# A minibinder against a DUF721 protein

Target, a DUF721 domain-containing protein from Pseudomonadota: MAAPPKFPPTATVPRPLSIDQALHQSEPLARLGERLRDSAARLAAIVPVLPAGLVPHVRSGPVDETGWTLLAANPAVAAKLRQLVPTIDTTLQAKGWQATAIRVRIQPAGV

Starting binder, 76 residues: HHDDEEERRRRYRRFQRRLRRMQRILDSIDFDEEDPEERERRRLARELIRVGQLNYIAPDDQGDQLFRLFLLILAQ

In silico complex, binder last:
């Protein structure tokens, strides 16, 4: 038994929100936004210790109680990042962040 | 004037197609319901789609930031 199709709204286009405004309509998403801003600050802090050729292939993921996730564009970048984790951890602690687990995951471009 | 309205409708239809794609991607993932991290990822992804369904989120100059955030949530 299939649900009836939703009838879309009329042709009037709603007023757009920024993504930030939209996220603040939801407490879980607003908290995610704060964690992502913290994650971005961590990535910025470690960029100077990363090989310059690696930087364009690295993105930050969210930080939570279990750790901080770094996103690598491909397996070769991930392997290099994993080798650098002890240096990254030391750099962050020297700049005032508490020690935390650092996870490396692969997120290919376009996914 | 008329070109502006047509462009706004085209952008909104593209946004609606993107939301449907996000929902299809989410439905295709077999989350481990016993893993709290996977449960939270699914919850946040569902919430992002819900917020997009209730609103129109404009793209920024850097592209489709909603879709990028959706993929980021799933990569956790």
């Amino acid at each position: 038994m299939a649900a009836p199709p939703k009838f879309p709204p009329t042709a009037t286009v709603p007023r757009p929100l920024s993504i930030d405004q939209a996220l603040h309509q939801s407490e879980p998403l607003a908290r995610l936004g704060e964690r992502l801003r913290d994650s971005a600050a961590r990535l910025a802090a470690i960029v100077p210790v990363l090989p310059a050729g690696l930087v364009p292939h690295v993105r930050s993921g969210p930080v939570d109680e279990t750790g901080w996730t770094l996103l690598a564009a491909n397996p070769a970048v991930a392997a290099k990042l994993r080798q650098l984790v002890p240096t990254i951890d030391t750099t962050l602690q020297a700049k005032g962040w508490q020690a935390t687990a650092i996870r490396v995951r692969i997120q290919p471009a376009g996914v | 004037h008329h070109d502006d309205e047509e462009e706004r409708r085209r952008r909104y239809r593209r946004f609606q197609r993107r939301l449907r794609r996000m929902q299809r991607i989410l439905d295709s993932i077999d989350f481990d319901e016993e893993d709290p991290e996977e449960r939270e990822r699914r919850r946040l992804a569902r919430e992002l789609i819900r917020v997009g369904q209730l609103n129109y989120i404009a793209p920024d100059d850097q592209g489709d930031q909603l879709f990028r955030l959706f993929l980021l949530i799933l990569a956790q």

The target offers an extended stretch from Val13 to Leu17, a helical surface running from Ile19 to Ala40, and strands around Pro62 and Arg105. The binder meets these with three helices and a loop between the second and third. Nothing here is measured: every structure and outcome comes from a prediction model. Each design is compared with the template, the best design so far.

## The loop and first helix

What do A58E and R68E do together? The binder's Ala58, in the loop, touches target Pro16 and shares a backbone hydrogen bond with Leu17, while its Arg68, in helix 3, has no lasting partner. Predicted affinity is about the same, and the template stays. Glu58 only grazes those residues, but Glu68 forms a salt bridge with target Arg59, so loss and gain may cancel.

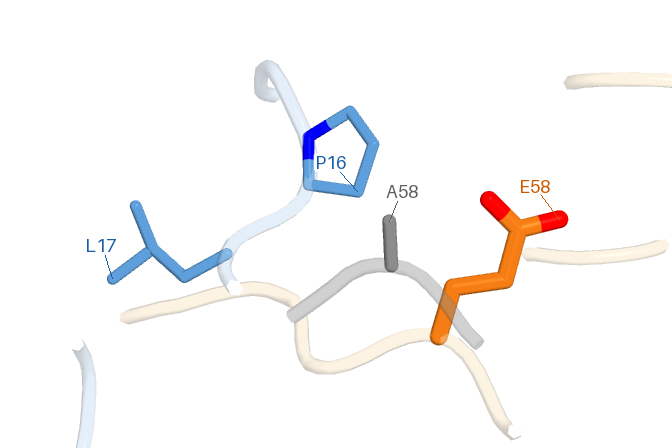
A58E beside target Pro16 and Leu17, with the old side chain gray, the new one orange and target residues blue. Dashes in these pictures mark polar contacts in a single prediction; the text counts only contacts that most of the models share.

How does Y12I fare? In helix 1, the binder's Tyr12 rests on target Val13 and Pro14. The substitution is strongly disfavored by the calculation, which finds no reliable placement for the binder. A flat ring probably covers this stretch better than a short, branched side chain.

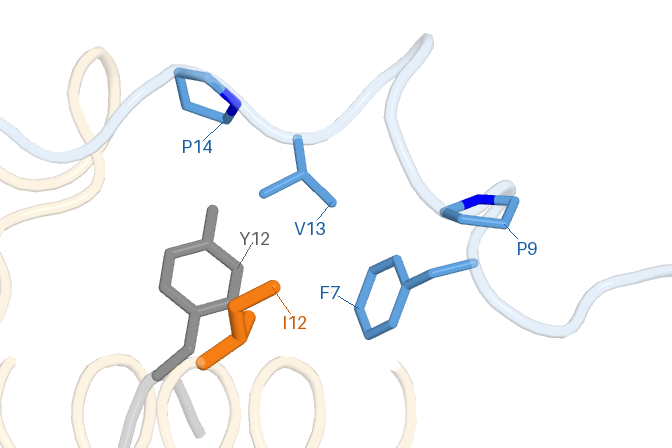
Y12I with target Phe7, Pro9, Val13 and Pro14.

## The second and third helices

What follows from L48A with L72Y? The binder's Leu48, in helix 2, touches target Leu29, and its Leu72, in helix 3, touches target Leu71. Predicted affinity is higher, and this design becomes the template. Ala48 scarcely reaches Leu29, whereas Tyr72 lies against target Leu32, Arg35, Leu36, Gly61 and Pro62 and hydrogen-bonds to the Val63 backbone. A ring bridging helix and strand is a plausible cause, though neither substitution is tested alone.

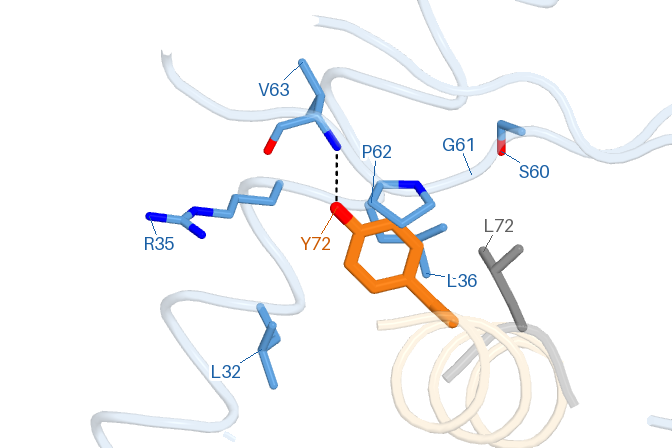
L72Y among target Leu32, Arg35, Leu36, Gly61, Pro62 and Val63.

What about V51S? The binder's Val51, in helix 2, sits against target Ala22 and Leu23. This design is far inferior by the score and has no dependable bound arrangement. Serine is likely too small and polar for this nonpolar patch.

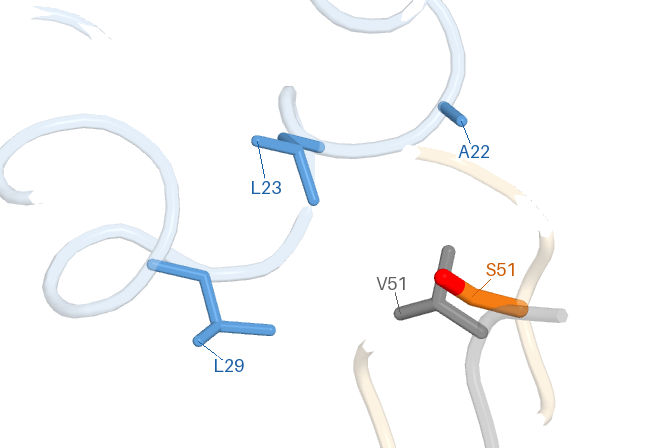
V51S overlaid on the template's pose, near target Ala22, Leu23 and Leu29.

What happens with N55Q and L69N? The binder's Asn55, in the loop, touches target Leu17, and its Leu69, in helix 3, meets Leu23, Leu32 and Leu36. The calculation heavily disfavors the pair and cannot place the binder with confidence. An amide among leucines may be costly, though Gln55 could contribute.

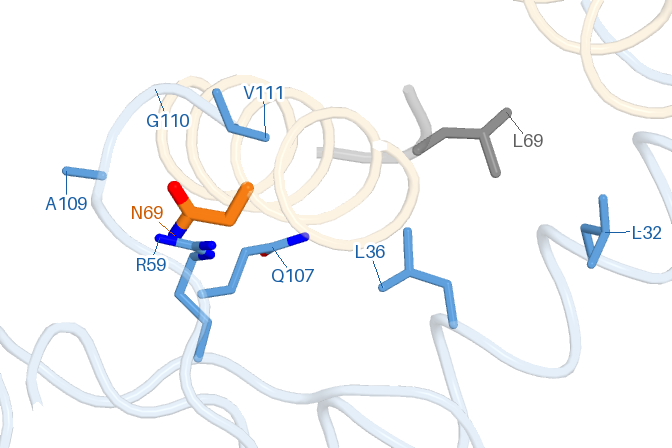
L69N overlaid on the template's pose, with target Leu32, Leu36, Arg59 and Gln107.

And L69K with A75L? The binder's Leu69 lies among those same leucines, and the backbone of its Ala75, late in helix 3, hydrogen-bonds to target Arg105. Predicted affinity is much lower, and the docking is uncertain. Burying a charge at 69 could explain this, as could crowding at 75.

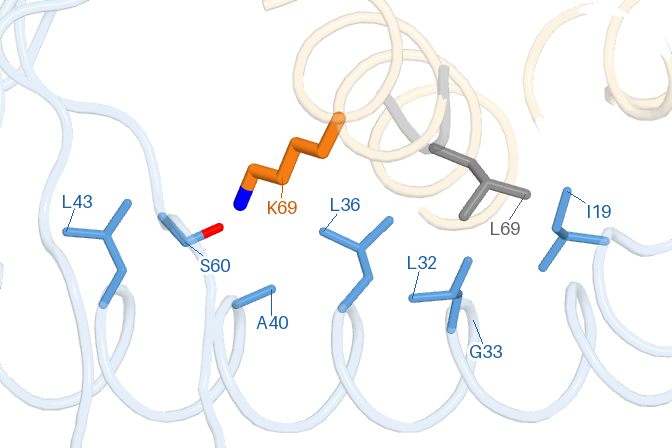
L69K overlaid on the template's pose, with target Ile19, Leu32, Gly33 and Leu36.

What comes of V51L with Q65F? The binder's Val51 touches target Ala22 and Leu23, and its Gln65, in helix 3, touches Ile19. The calculation favors this design, making it the template. Leu51 meets target Ala22, Gln25 and Leu29, while Phe65 keeps Ile19 and adds Gly33, Leu36 and Arg37. Glycine leaves room on the target helix, which the ring may fill.

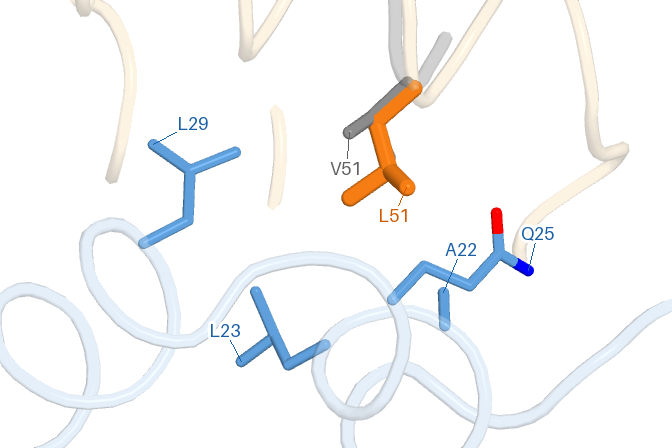
V51L with target Ala22, Leu23, Gln25 and Leu29.

What is the effect of L69E with I73K? The binder's Leu69 now touches target Leu29, Leu32 and Leu36, and its Ile73, a turn along, touches Leu32. The design is far inferior by the score, and no trustworthy complex emerges. Both charges would face leucines, probably shedding water for little return.

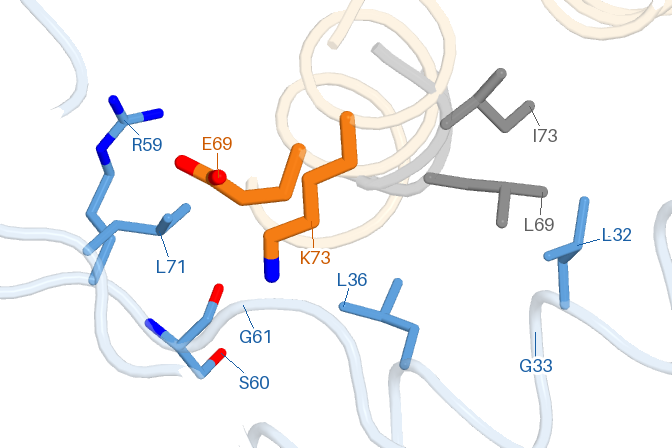
L69E and I73K overlaid on the template's pose, with target Leu32, Gly33, Leu36 and Arg59.

How do F65M and L69D compare? The binder's Phe65 covers target Ile19, Gly33, Leu36 and Arg37, next to Leu69 on the leucine patch. Predicted affinity is far lower, with no convincing placement. Every polar replacement of Leu69 comes with a second substitution, but their shared outcome suggests that this position needs a hydrophobic side chain.

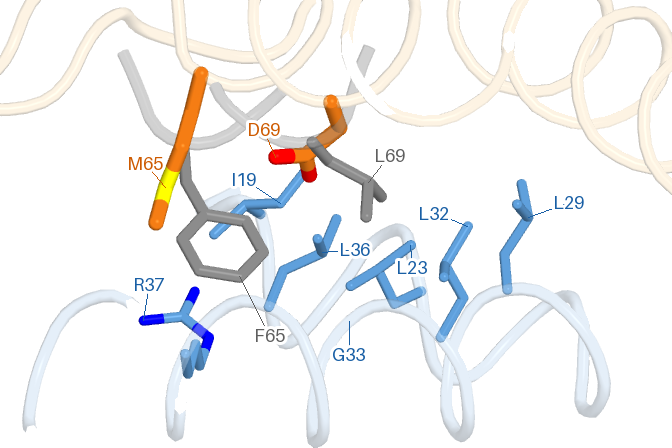
F65M and L69D with target Ile19, Leu23, Leu29, Leu32, Gly33, Leu36 and Arg37.

## The loop and its flanking helices

What do L44H and Y56A bring? The binder's Leu44, in helix 2, touches target Leu32. Its Tyr56, in the loop, lies on Val13, Pro14 and Pro16 and makes a backbone hydrogen bond with Leu17. The pair is disfavored by the calculation. His44 reaches target Pro28, Leu29 and Leu32, but Ala56 holds no stable contact, the binder shifts, and its Tyr12 leaves Val13 and Pro14. Losing the ring at 56 is the likelier cause, although it is not isolated.

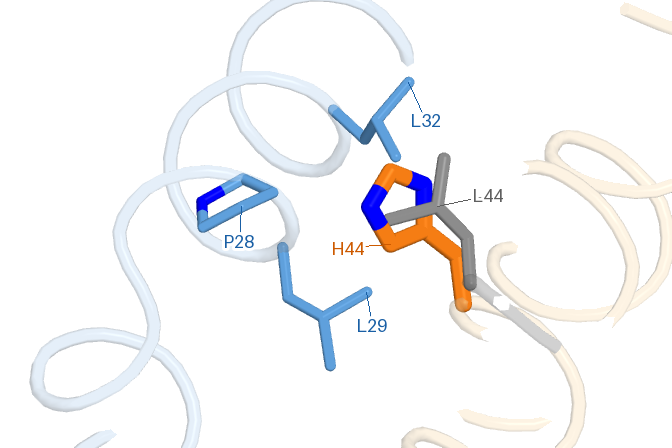
L44H beside target Pro28, Leu29 and Leu32.

What changes with N55Y and F65L? The binder's Asn55 touches target Leu17 and hydrogen-bonds to Gln25, while its Phe65 reaches from Ile19 to Arg37. Predicted affinity is lower. Tyr55 preserves both partners, but Leu65 keeps only Ile19, which points to the lost aromatic coverage as the probable cost.

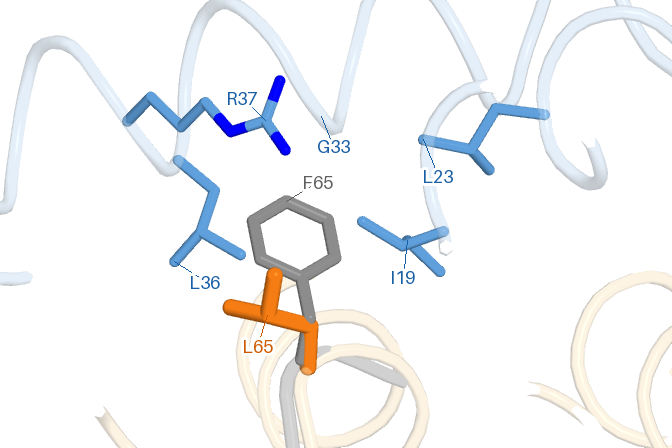
F65L with target Ile19, Leu23, Gly33, Leu36 and Arg37.

## The C-terminus and second helix

How does Q76L fare? Gln76, the binder's C-terminal residue, touches target Pro62. This design is superior by the score and becomes the template. Leu76 has the same partner, so the contacts explain little, though a nonpolar side chain may suit the proline ring better.

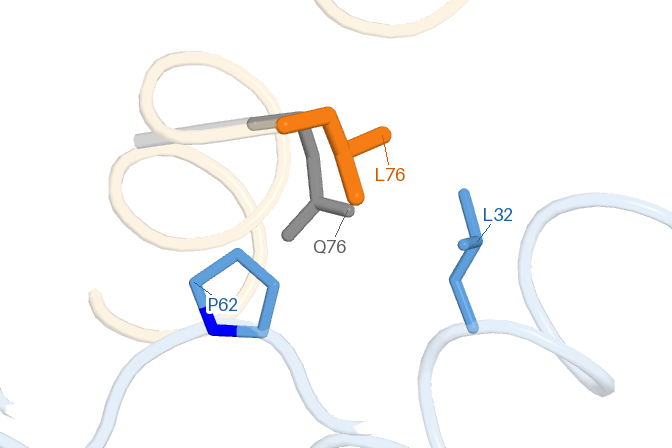
Q76L near target Leu32 and Pro62.

What does L51V do? The binder's Leu51 touches target Ala22, Gln25 and Leu29. Predicted affinity is essentially unchanged, and leucine stays. Val51 keeps only Ala22, yet either hydrophobic residue seems to suffice. This suggests that Phe65 supplies most of the earlier gain from V51L with Q65F.

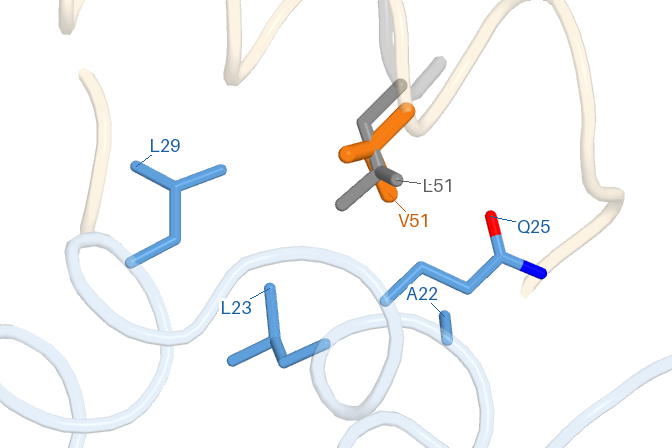
L51V with target Ala22, Leu23, Gln25 and Leu29.

What about L44I? The binder's Leu44 rests against target Leu32. The calculation has no clear preference, so the template stands. Ile44 touches the same residue, apparently offering an equivalent nonpolar surface.

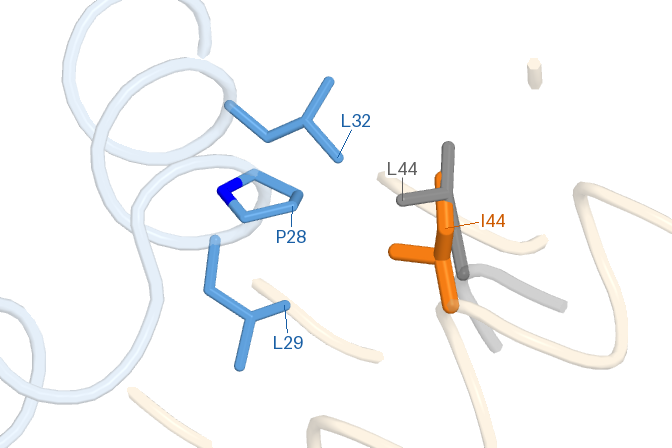
L44I beside target Pro28, Leu29 and Leu32.

## The third helix and its neighbors

What is the effect of L74E? The binder's Leu74, in helix 3, only brushes target Gln107. Predicted affinity is much lower, and the binder finds no reliable position. So faint a contact does not explain this; the leucine may instead support the binder's own fold.

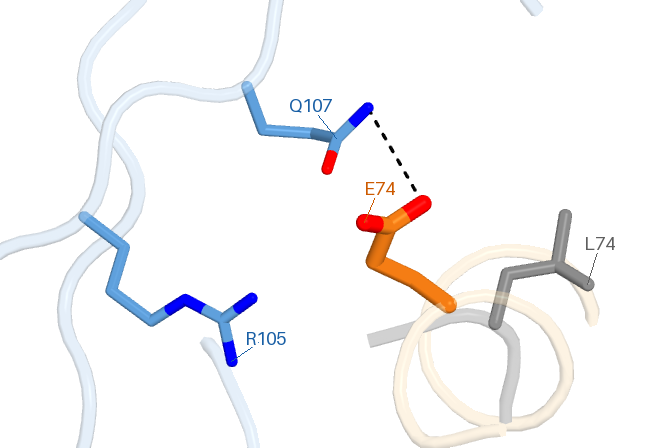
L74E near target Arg105 and Gln107.

What happens with L44W? The binder's Leu44 has target Leu32 as its partner. The design is about level by the score and is not kept. Trp44 also touches Leu32, while the binder's Tyr72 loses its hydrogen bond to target Val63. Position 44 appears to have room for bulk without profiting from it.

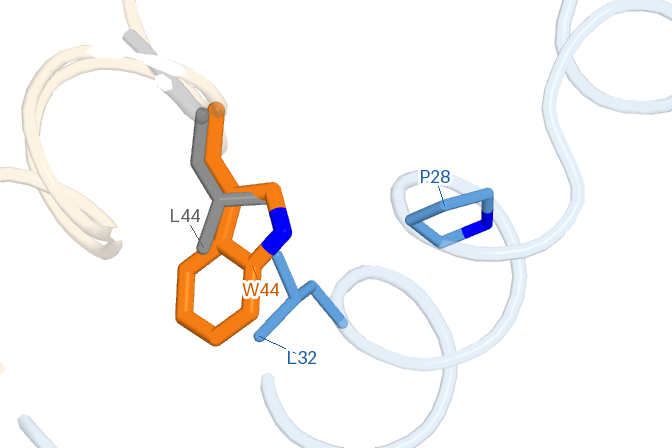
L44W beside target Pro28 and Leu32.

What follows from R8Y with Y72H? The binder's Arg8, in helix 1, grazes target Val13. Its Tyr72 meets Arg35, Leu36, Gly61 and Pro62 and hydrogen-bonds to the Val63 backbone. The calculation strongly disfavors the pair. Tyr8 touches target Phe7, Val13 and Pro16 and hydrogen-bonds to the Pro14 backbone, but His72 retains only Pro62, and the bond from binder Ala75 to target Arg105 disappears. The smaller, more polar ring at 72 probably costs more than Tyr8 adds.

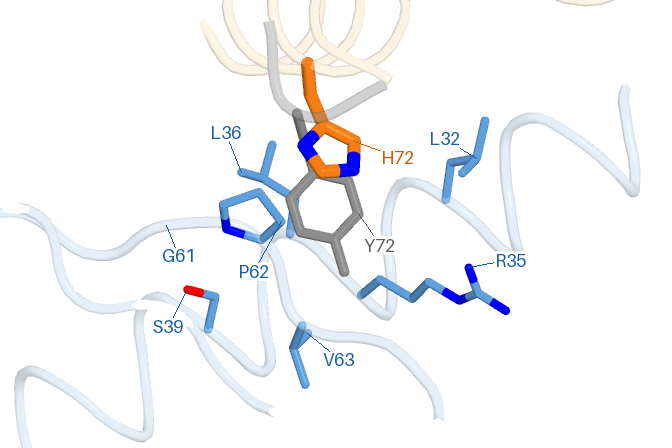
Y72H among target Leu32, Arg35, Leu36, Gly61, Pro62 and Val63.

## The interface as a whole

The best design carries L48A, V51L, Q65F, L72Y and Q76L. Its modelled interface is confident, and its predicted affinity is far higher than that of the starting binder.

Its sequence: HHDDEEERRRRYRRFQRRLRRMQRILDSIDFDEEDPEERERRRLAREAIRLGQLNYIAPDDQGDFLFRLFLYILAL

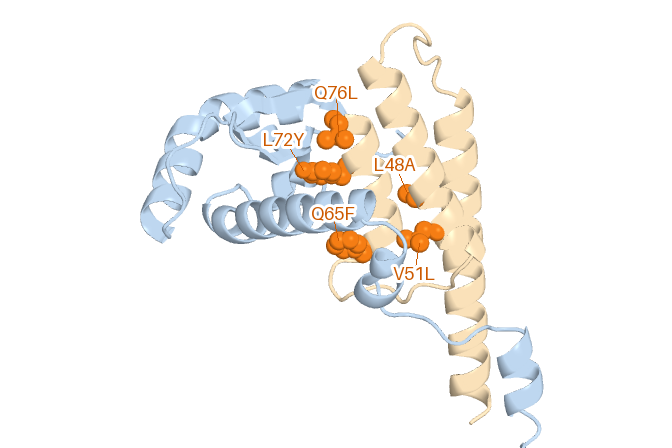
The final complex, with the target pale blue, the binder pale orange and side chains that differ from the start as orange spheres.

The predictions favor a hydrophobic face on binder helix 3, with Leu69 and Ile73 against the target's leucines. Aromatic rings flank Leu69: Phe65 over target Gly33 and Leu36, and Tyr72 reaching to Pro62 and the Val63 backbone. Leucine is preferred to glutamine at binder position 76. Across the site, binder Tyr12 and Tyr56 cover target Val13 and Pro14, while the loop's backbone pairs with Leu17. In helix 2, position 51 takes valine or leucine, and 44 accepts leucine, isoleucine or tryptophan.

The predictions argue against serine at 51, glutamate at 74 and isoleucine at 12. From paired substitutions, and so less directly, they also disfavor polar or charged residues at 69 and smaller side chains at 56, 65 and 72.